# Shaping a nanobody against cellular retinoic acid binding protein 2

The surface that this nanobody covered on cellular retinoic acid binding protein 2 consisted of a helical region rich in nonpolar side chains, together with neighbouring loops and strands bearing several charged residues. All structures were generated by a model, and the effects on binding were predicted from those interfaces, not measured.

Target sequence: MPNFSGNWKMKHSENFEELLKALGVNVMLRKIAVAAASKPAVEIKQDGETFYIKTFTTVRTTEINFKIGEEFEEQTVDGRPCKSLAKWESENKMVCEQRLLKGEGPKTSWSREMTNDGELILTMTADDVVCTRIYVRE

Starting nanobody: ELQLVESGGGLVQAGGSLTVSCAASGRAISNFHLGWSRQAPGKERELVAVIMIDGSTLYADTVKGRFTISRDNAKNTLYLQMNSLKPEDTAMYYCAAGSPRNLTAVYWGQGTQVTVSG

Numbering runs sequentially along each chain, not by an antibody scheme. At the start, binder His33, Val50 and Met52, from the binding loops CDR1 and CDR2, gathered around target Ile32, while CDR3 reached target Val25, Leu29 and Asp78. Each variant was made from the best design so far, called the current lead, and compared with it.

## 1. Gly35 to Tyr

Changing Gly35 to Tyr in CDR1 was predicted to be deleterious, and the starting design remained the current lead. Glycine had only grazed target Met28. The variant could not be placed reliably on the target, so its contacts were unknown, but there may have been too little room for an aromatic ring.

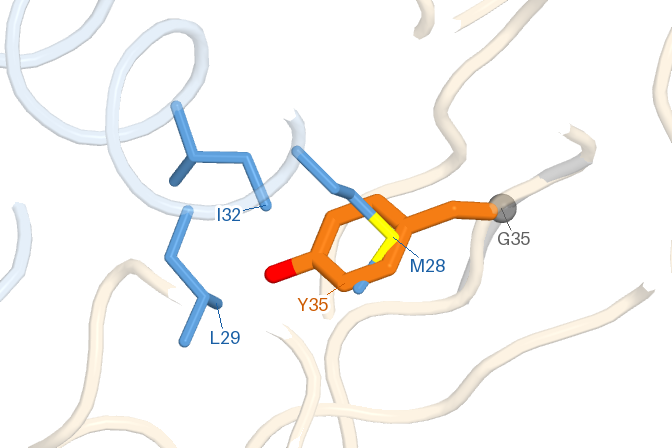
Gly35 to Tyr, laid onto the earlier design's pose, with the old side chain gray, the new one orange, and target Met28, Leu29 and Ile32 blue. The close-ups each come from a single predicted structure, whose polar contacts are dashed; a bond that most other predictions lack is treated as absent in the text.

## 2. Pro100 to Leu

With Pro100 to Leu in CDR3, the nanobody was predicted to bind better and became the current lead. Proline had only brushed target Val59 and Arg60. Leucine settled against target Ile32, Ala33 and Val59, and a backbone hydrogen bond linked it to Arg60. Its longer side chain probably reached a nonpolar patch that the compact proline ring could not.

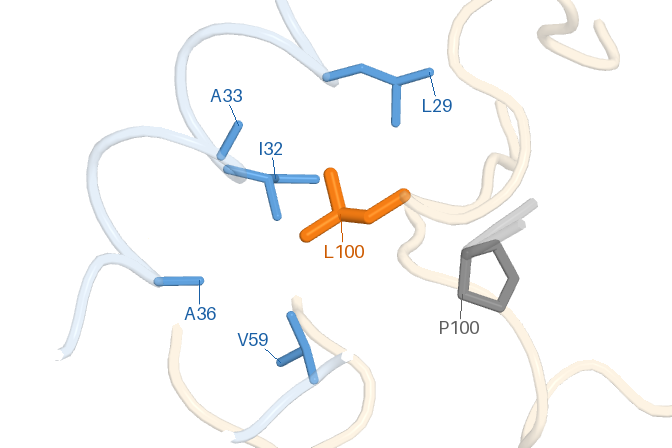
Pro100 to Leu, with target Leu29, Ile32, Ala33, Ala36 and Val59.

## 3. His33 to Val

The predicted effect of His33 to Val in CDR1 was negative, so histidine stayed. Both side chains rested against target Ile32, but the variant lost a contact between binder Leu58 and target Lys31. The smaller valine may have shifted how the nanobody sat, even though its chemistry matched its nonpolar neighbour.

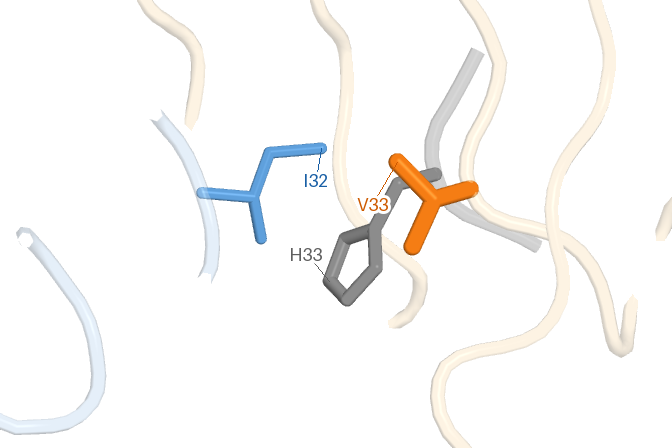
His33 to Val, with target Ile32.

## 4. Leu103 to Met

Leu103 to Met in CDR3 was predicted to be beneficial and was carried forward. Both residues lay against target Val25, Leu29 and Asp78 and shared a backbone-to-backbone hydrogen bond with Asp78. The contacts therefore did not explain the gain, although the flexible, unbranched methionine may have fitted the same space more comfortably.

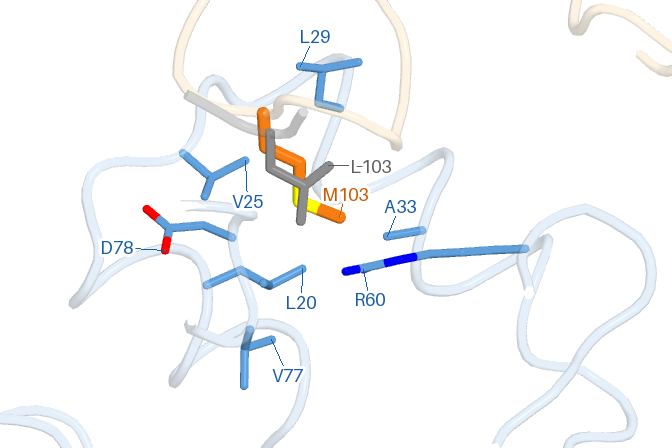
Leu103 to Met, with target Leu20, Val25, Leu29, Ala33, Arg60, Val77 and Asp78.

## 5. Val106 to Ile

The replacement of Val106 to Ile in CDR3 was predicted to be neutral and was not kept. Valine had leaned on target Leu29, whereas isoleucine met Asn26 and Met28. The extra carbon seemed to trade one set of contacts for another of similar worth.

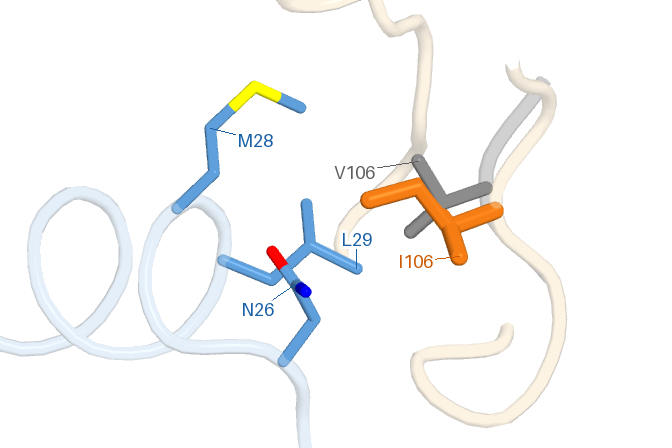
Val106 to Ile, with target Asn26, Met28 and Leu29.

## 6. Ser56 to Arg and Ala105 to Lys

Together, Ser56 to Arg in CDR2 and Ala105 to Lys in CDR3 were predicted to be helpful, and both entered the current lead. Neither original residue had contacted the target consistently. Arg56 hydrogen-bonded to the backbone of target Ala35, while Lys105 only skimmed target Leu29. Arginine is a long hydrogen-bond donor, well suited to reaching backbone carbonyls, but the gain could not be assigned to either replacement alone.

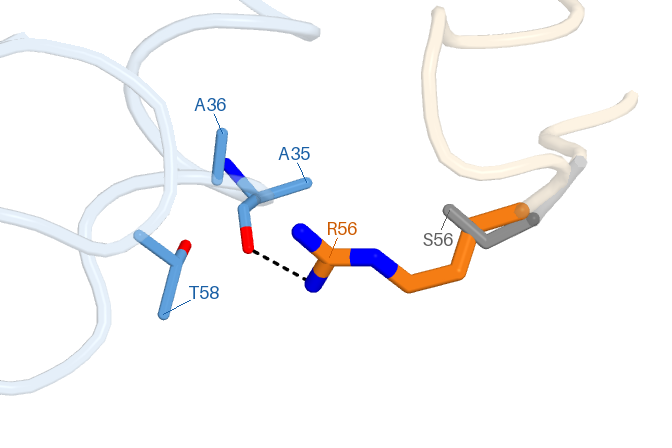
Ser56 to Arg, with target Ala35, Ala36 and Thr58.

## 7. Ser99 to Arg

A variant carrying Ser99 to Arg in CDR3 was predicted to bind about as well as the current lead, and serine was retained. Either residue made only glancing contact with target Leu29, so the added length and charge apparently found no partner.

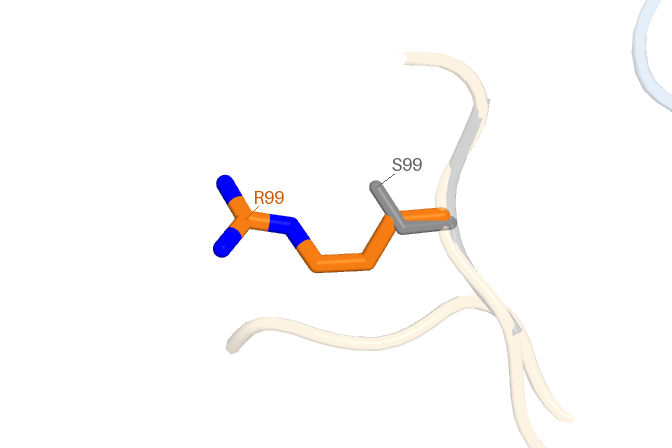
Ser99 to Arg, with no target residue near enough to draw.

## 8. Val106 to Ile

Tried on the updated current lead, Val106 to Ile was predicted to be harmless but brought no gain, and valine stayed. This time both side chains contacted target Asn26 and Leu29. The site seemed to accept either branched nonpolar residue.

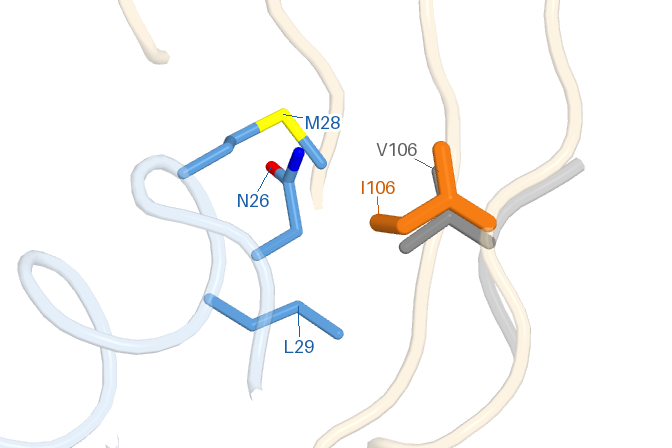
Val106 to Ile, with target Asn26, Met28 and Leu29.

## 9. Ala97 to Gly

Ala97 to Gly in CDR3 had essentially no predicted effect and was set aside. With or without its methyl group, the residue lay at the very edge of contact with target Met28, suggesting that the group contributed little.

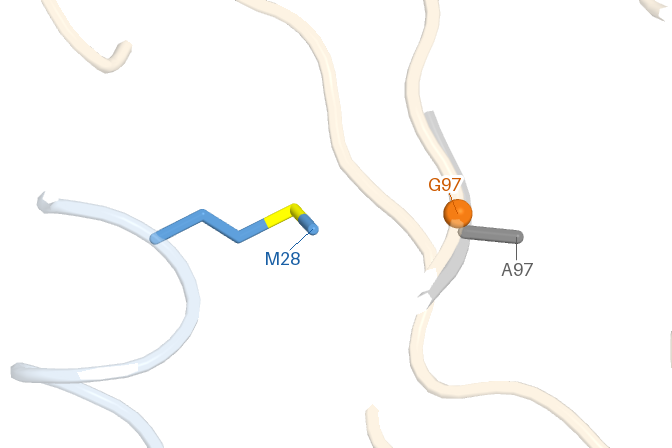
Ala97 to Gly, with target Met28.

## 10. Lys105 to Tyr

Changing Lys105 to Tyr in CDR3 was predicted to be neutral, so lysine remained. Tyrosine, like lysine, merely brushed target Leu29. When a charged chain and an aromatic ring fare alike, the position is probably peripheral to the interface.

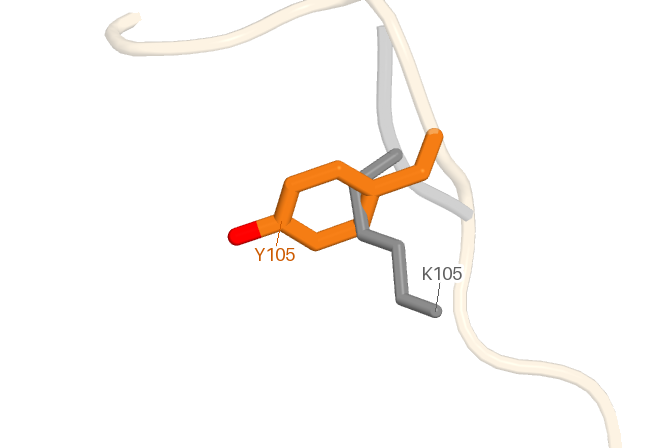
Lys105 to Tyr, with no target residue near enough to draw.

## 11. Leu58 to Gln and Met103 to Tyr

The variant combining Leu58 to Gln in CDR2 with Met103 to Tyr in CDR3 was predicted to bind far worse and was discarded. Leu58 had pressed against target Lys31, whereas glutamine only grazed Lys31 and Ala35. Met103 had nestled among target Leu20, Val25, Leu29 and Asp78. Tyrosine exchanged Leu29 for Ala33 and lost the backbone hydrogen bond with Asp78.

Elsewhere, binder Val50, Met52 and Leu100 gained contacts with target Met28, Ala35 and Val59, respectively, without rescuing the variant. The rigid ring may have displaced CDR3, or the polar glutamine may have cost useful packing; the two effects could not be separated.

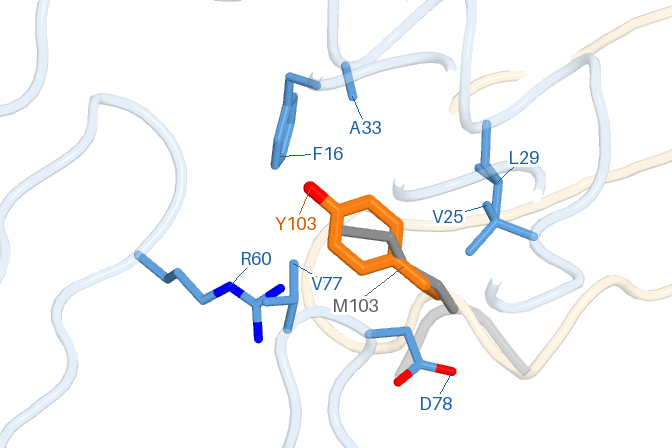
Met103 to Tyr, with target Phe16, Val25, Leu29, Ala33, Arg60, Val77 and Asp78.

## 12. Leu100 to Gly

Leu100 to Gly in CDR3 was predicted to be harmful, and leucine was kept. Glycine gave up the packing against target Ile32 and Ala33, and the backbone hydrogen bond to target Arg60 faded to a faint contact. New contacts from binder His33 to target Val59 and binder Val50 to target Met28 did not compensate. Since both proline and glycine fell short of leucine, nonpolar reach seemed to matter here.

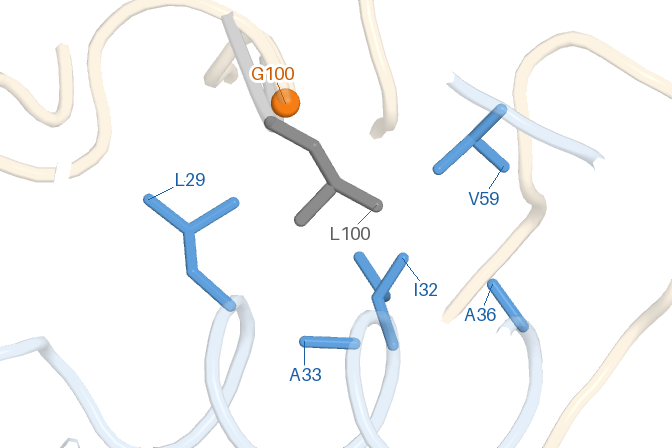
Leu100 to Gly, with target Leu29, Ile32, Ala33, Ala36 and Val59.

## 13. Gly35 to Leu

For Gly35 to Leu in CDR1, the predicted effect was strongly negative, and glycine stayed. Leucine made firmer contact with target Met28 than glycine had; binder Trp108 also gained contact with Met28, and binder Leu100 with target Val59. However, binder Met52, Leu58 and Ala96 lost their hold on target Ile32, Lys31 and Met28, respectively. Alongside the tyrosine result, this suggested that glycine left room for Met28 and that bulk here pushed the interface out of register.

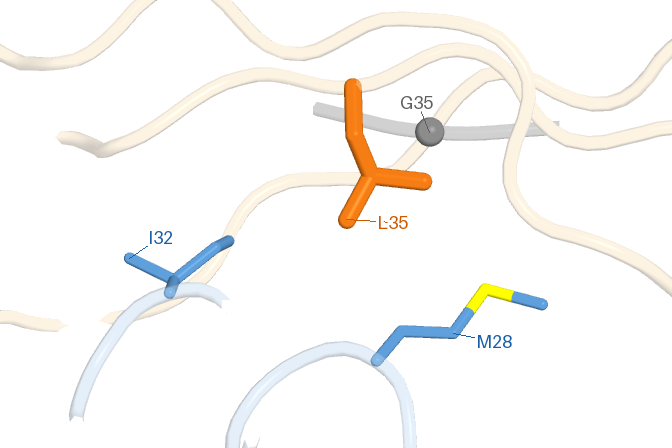
Gly35 to Leu, with target Met28 and Ile32.

## 14. Arg101 to Glu and Thr104 to Gln

Pairing Arg101 to Glu with Thr104 to Gln, both in CDR3, was predicted to be beneficial, and this variant became the current lead. Position 101 remained in marginal contact with target Arg60, Gln75 and Gly79. Gln104 kept threonine's contact with target Arg80 and added hydrogen bonds to target Asp78 and the backbone of target Leu23, while binder Met103 lost contact with target Leu29. Glutamine's longer reach may have helped, as may reversing the charge near Arg60, but neither was tested alone.

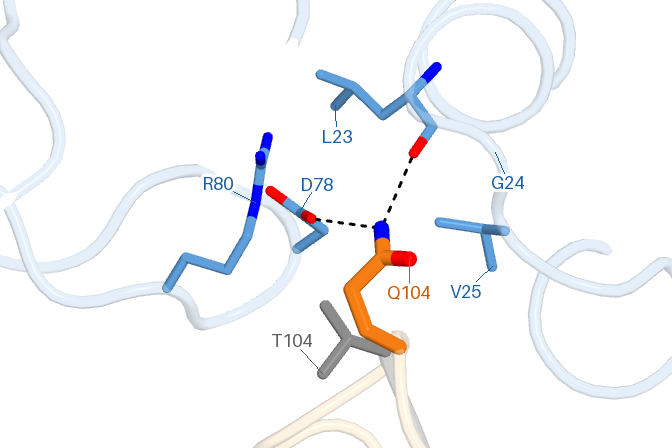
Thr104 to Gln, with target Leu23, Gly24, Val25, Asp78 and Arg80.

## 15. Arg56 to His and Met103 to Lys

Together, Arg56 to His in CDR2 and Met103 to Lys in CDR3 were predicted to be deleterious, and neither was kept. Arginine had hydrogen-bonded to target Thr58 and the backbone of target Ala35; the shorter histidine made no lasting contact.

Lys103 preserved methionine's contacts and added a hydrogen bond to the backbone of target Val77, but brought its positive charge close to target Arg60. Binder His33 also gained contact with target Val59. Charge repulsion, the lost arginine bonds, or both could have outweighed these additions.

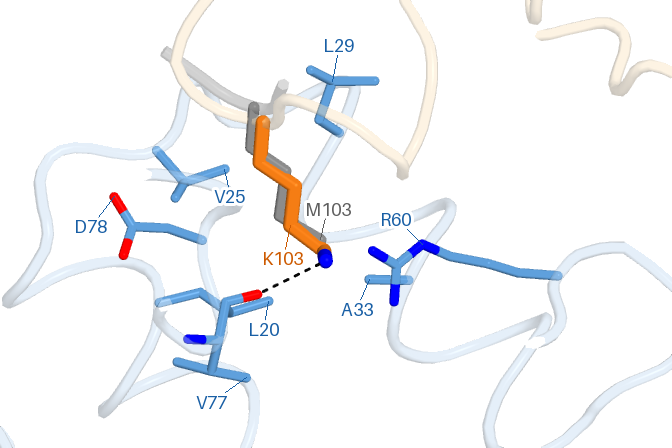
Met103 to Lys, with target Leu20, Val25, Leu29, Ala33, Arg60, Val77 and Asp78.

## 16. Asp54 to Asn

Asp54 to Asn in CDR2 was predicted to be neutral, leaving the current lead unchanged. Aspartate had skimmed target Thr58 and Val59, and asparagine made no consistent contact. The negative charge apparently mattered little at this fringe position.

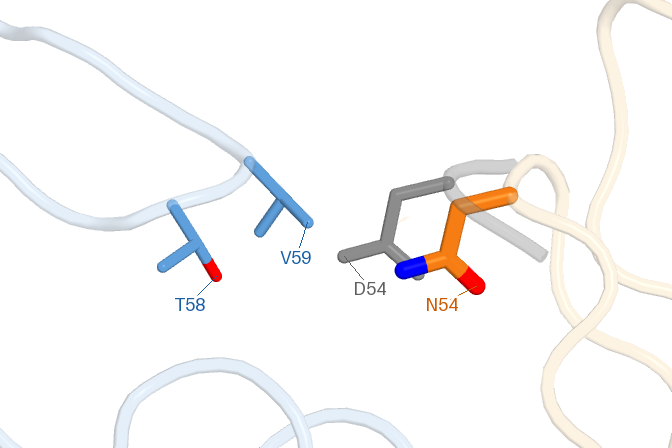
Asp54 to Asn, with target Thr58 and Val59.

## 17. Ala97 to Gly

When Ala97 to Gly was repeated on the newer current lead, predicted binding stayed about the same, and alanine was retained. Both residues again only grazed target Met28, so the intervening replacements seemed to have given the methyl group no new role.

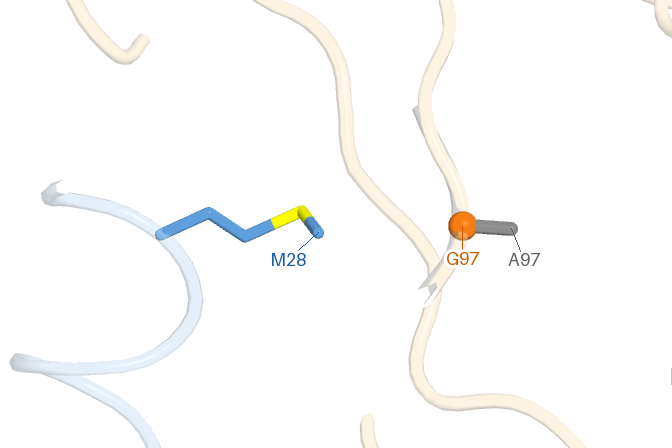
Ala97 to Gly, with target Met28.

## The final design

The best design overall was variant 14, which had accumulated Ser56 to Arg, Pro100 to Leu, Arg101 to Glu, Leu103 to Met, Thr104 to Gln and Ala105 to Lys. It was predicted to bind far better than the starting nanobody, and its interface was modelled with confidence.

Final sequence: ELQLVESGGGLVQAGGSLTVSCAASGRAISNFHLGWSRQAPGKERELVAVIMIDGRTLYADTVKGRFTISRDNAKNTLYLQMNSLKPEDTAMYYCAAGSLENMQKVYWGQGTQVTVSG

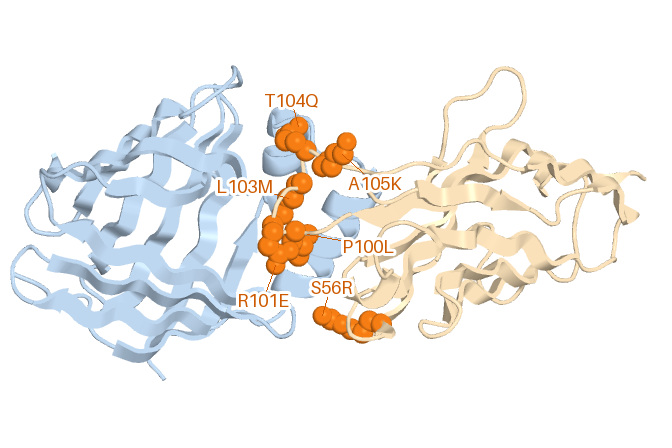
The whole final complex, with the target pale blue, the binder pale orange and the side chains that differ from the start as orange spheres.

## What this target wants from a binder

The predictions favored nonpolar coverage of the target's helices. Leucine at binder position 100 covered target Ile32 and Ala33, and flexible methionine at 103 met target Leu20 and Val25, with backbone hydrogen bonds tying these positions to target Arg60 and Asp78, respectively. Binder His33, Val50 and Met52 surrounded target Ile32, while framework Leu47 joined binder Leu58 and Ala96 in covering target Met28 and Lys31. Valine or isoleucine served at binder position 106.

Around that core, the favored design carried long hydrogen-bonding side chains, Arg56 and Gln104, although each arrived with a second replacement. Binder positions 54, 97, 99 and 105 were indifferent to the single replacements tried.

The predictions argued against bulk at binder position 35 and against shrinking His33 or Leu100. Less certainly, because the evidence came from paired replacements, they also disfavored an aromatic ring or positive charge at 103, a polar residue at 58 and a shorter side chain at 56.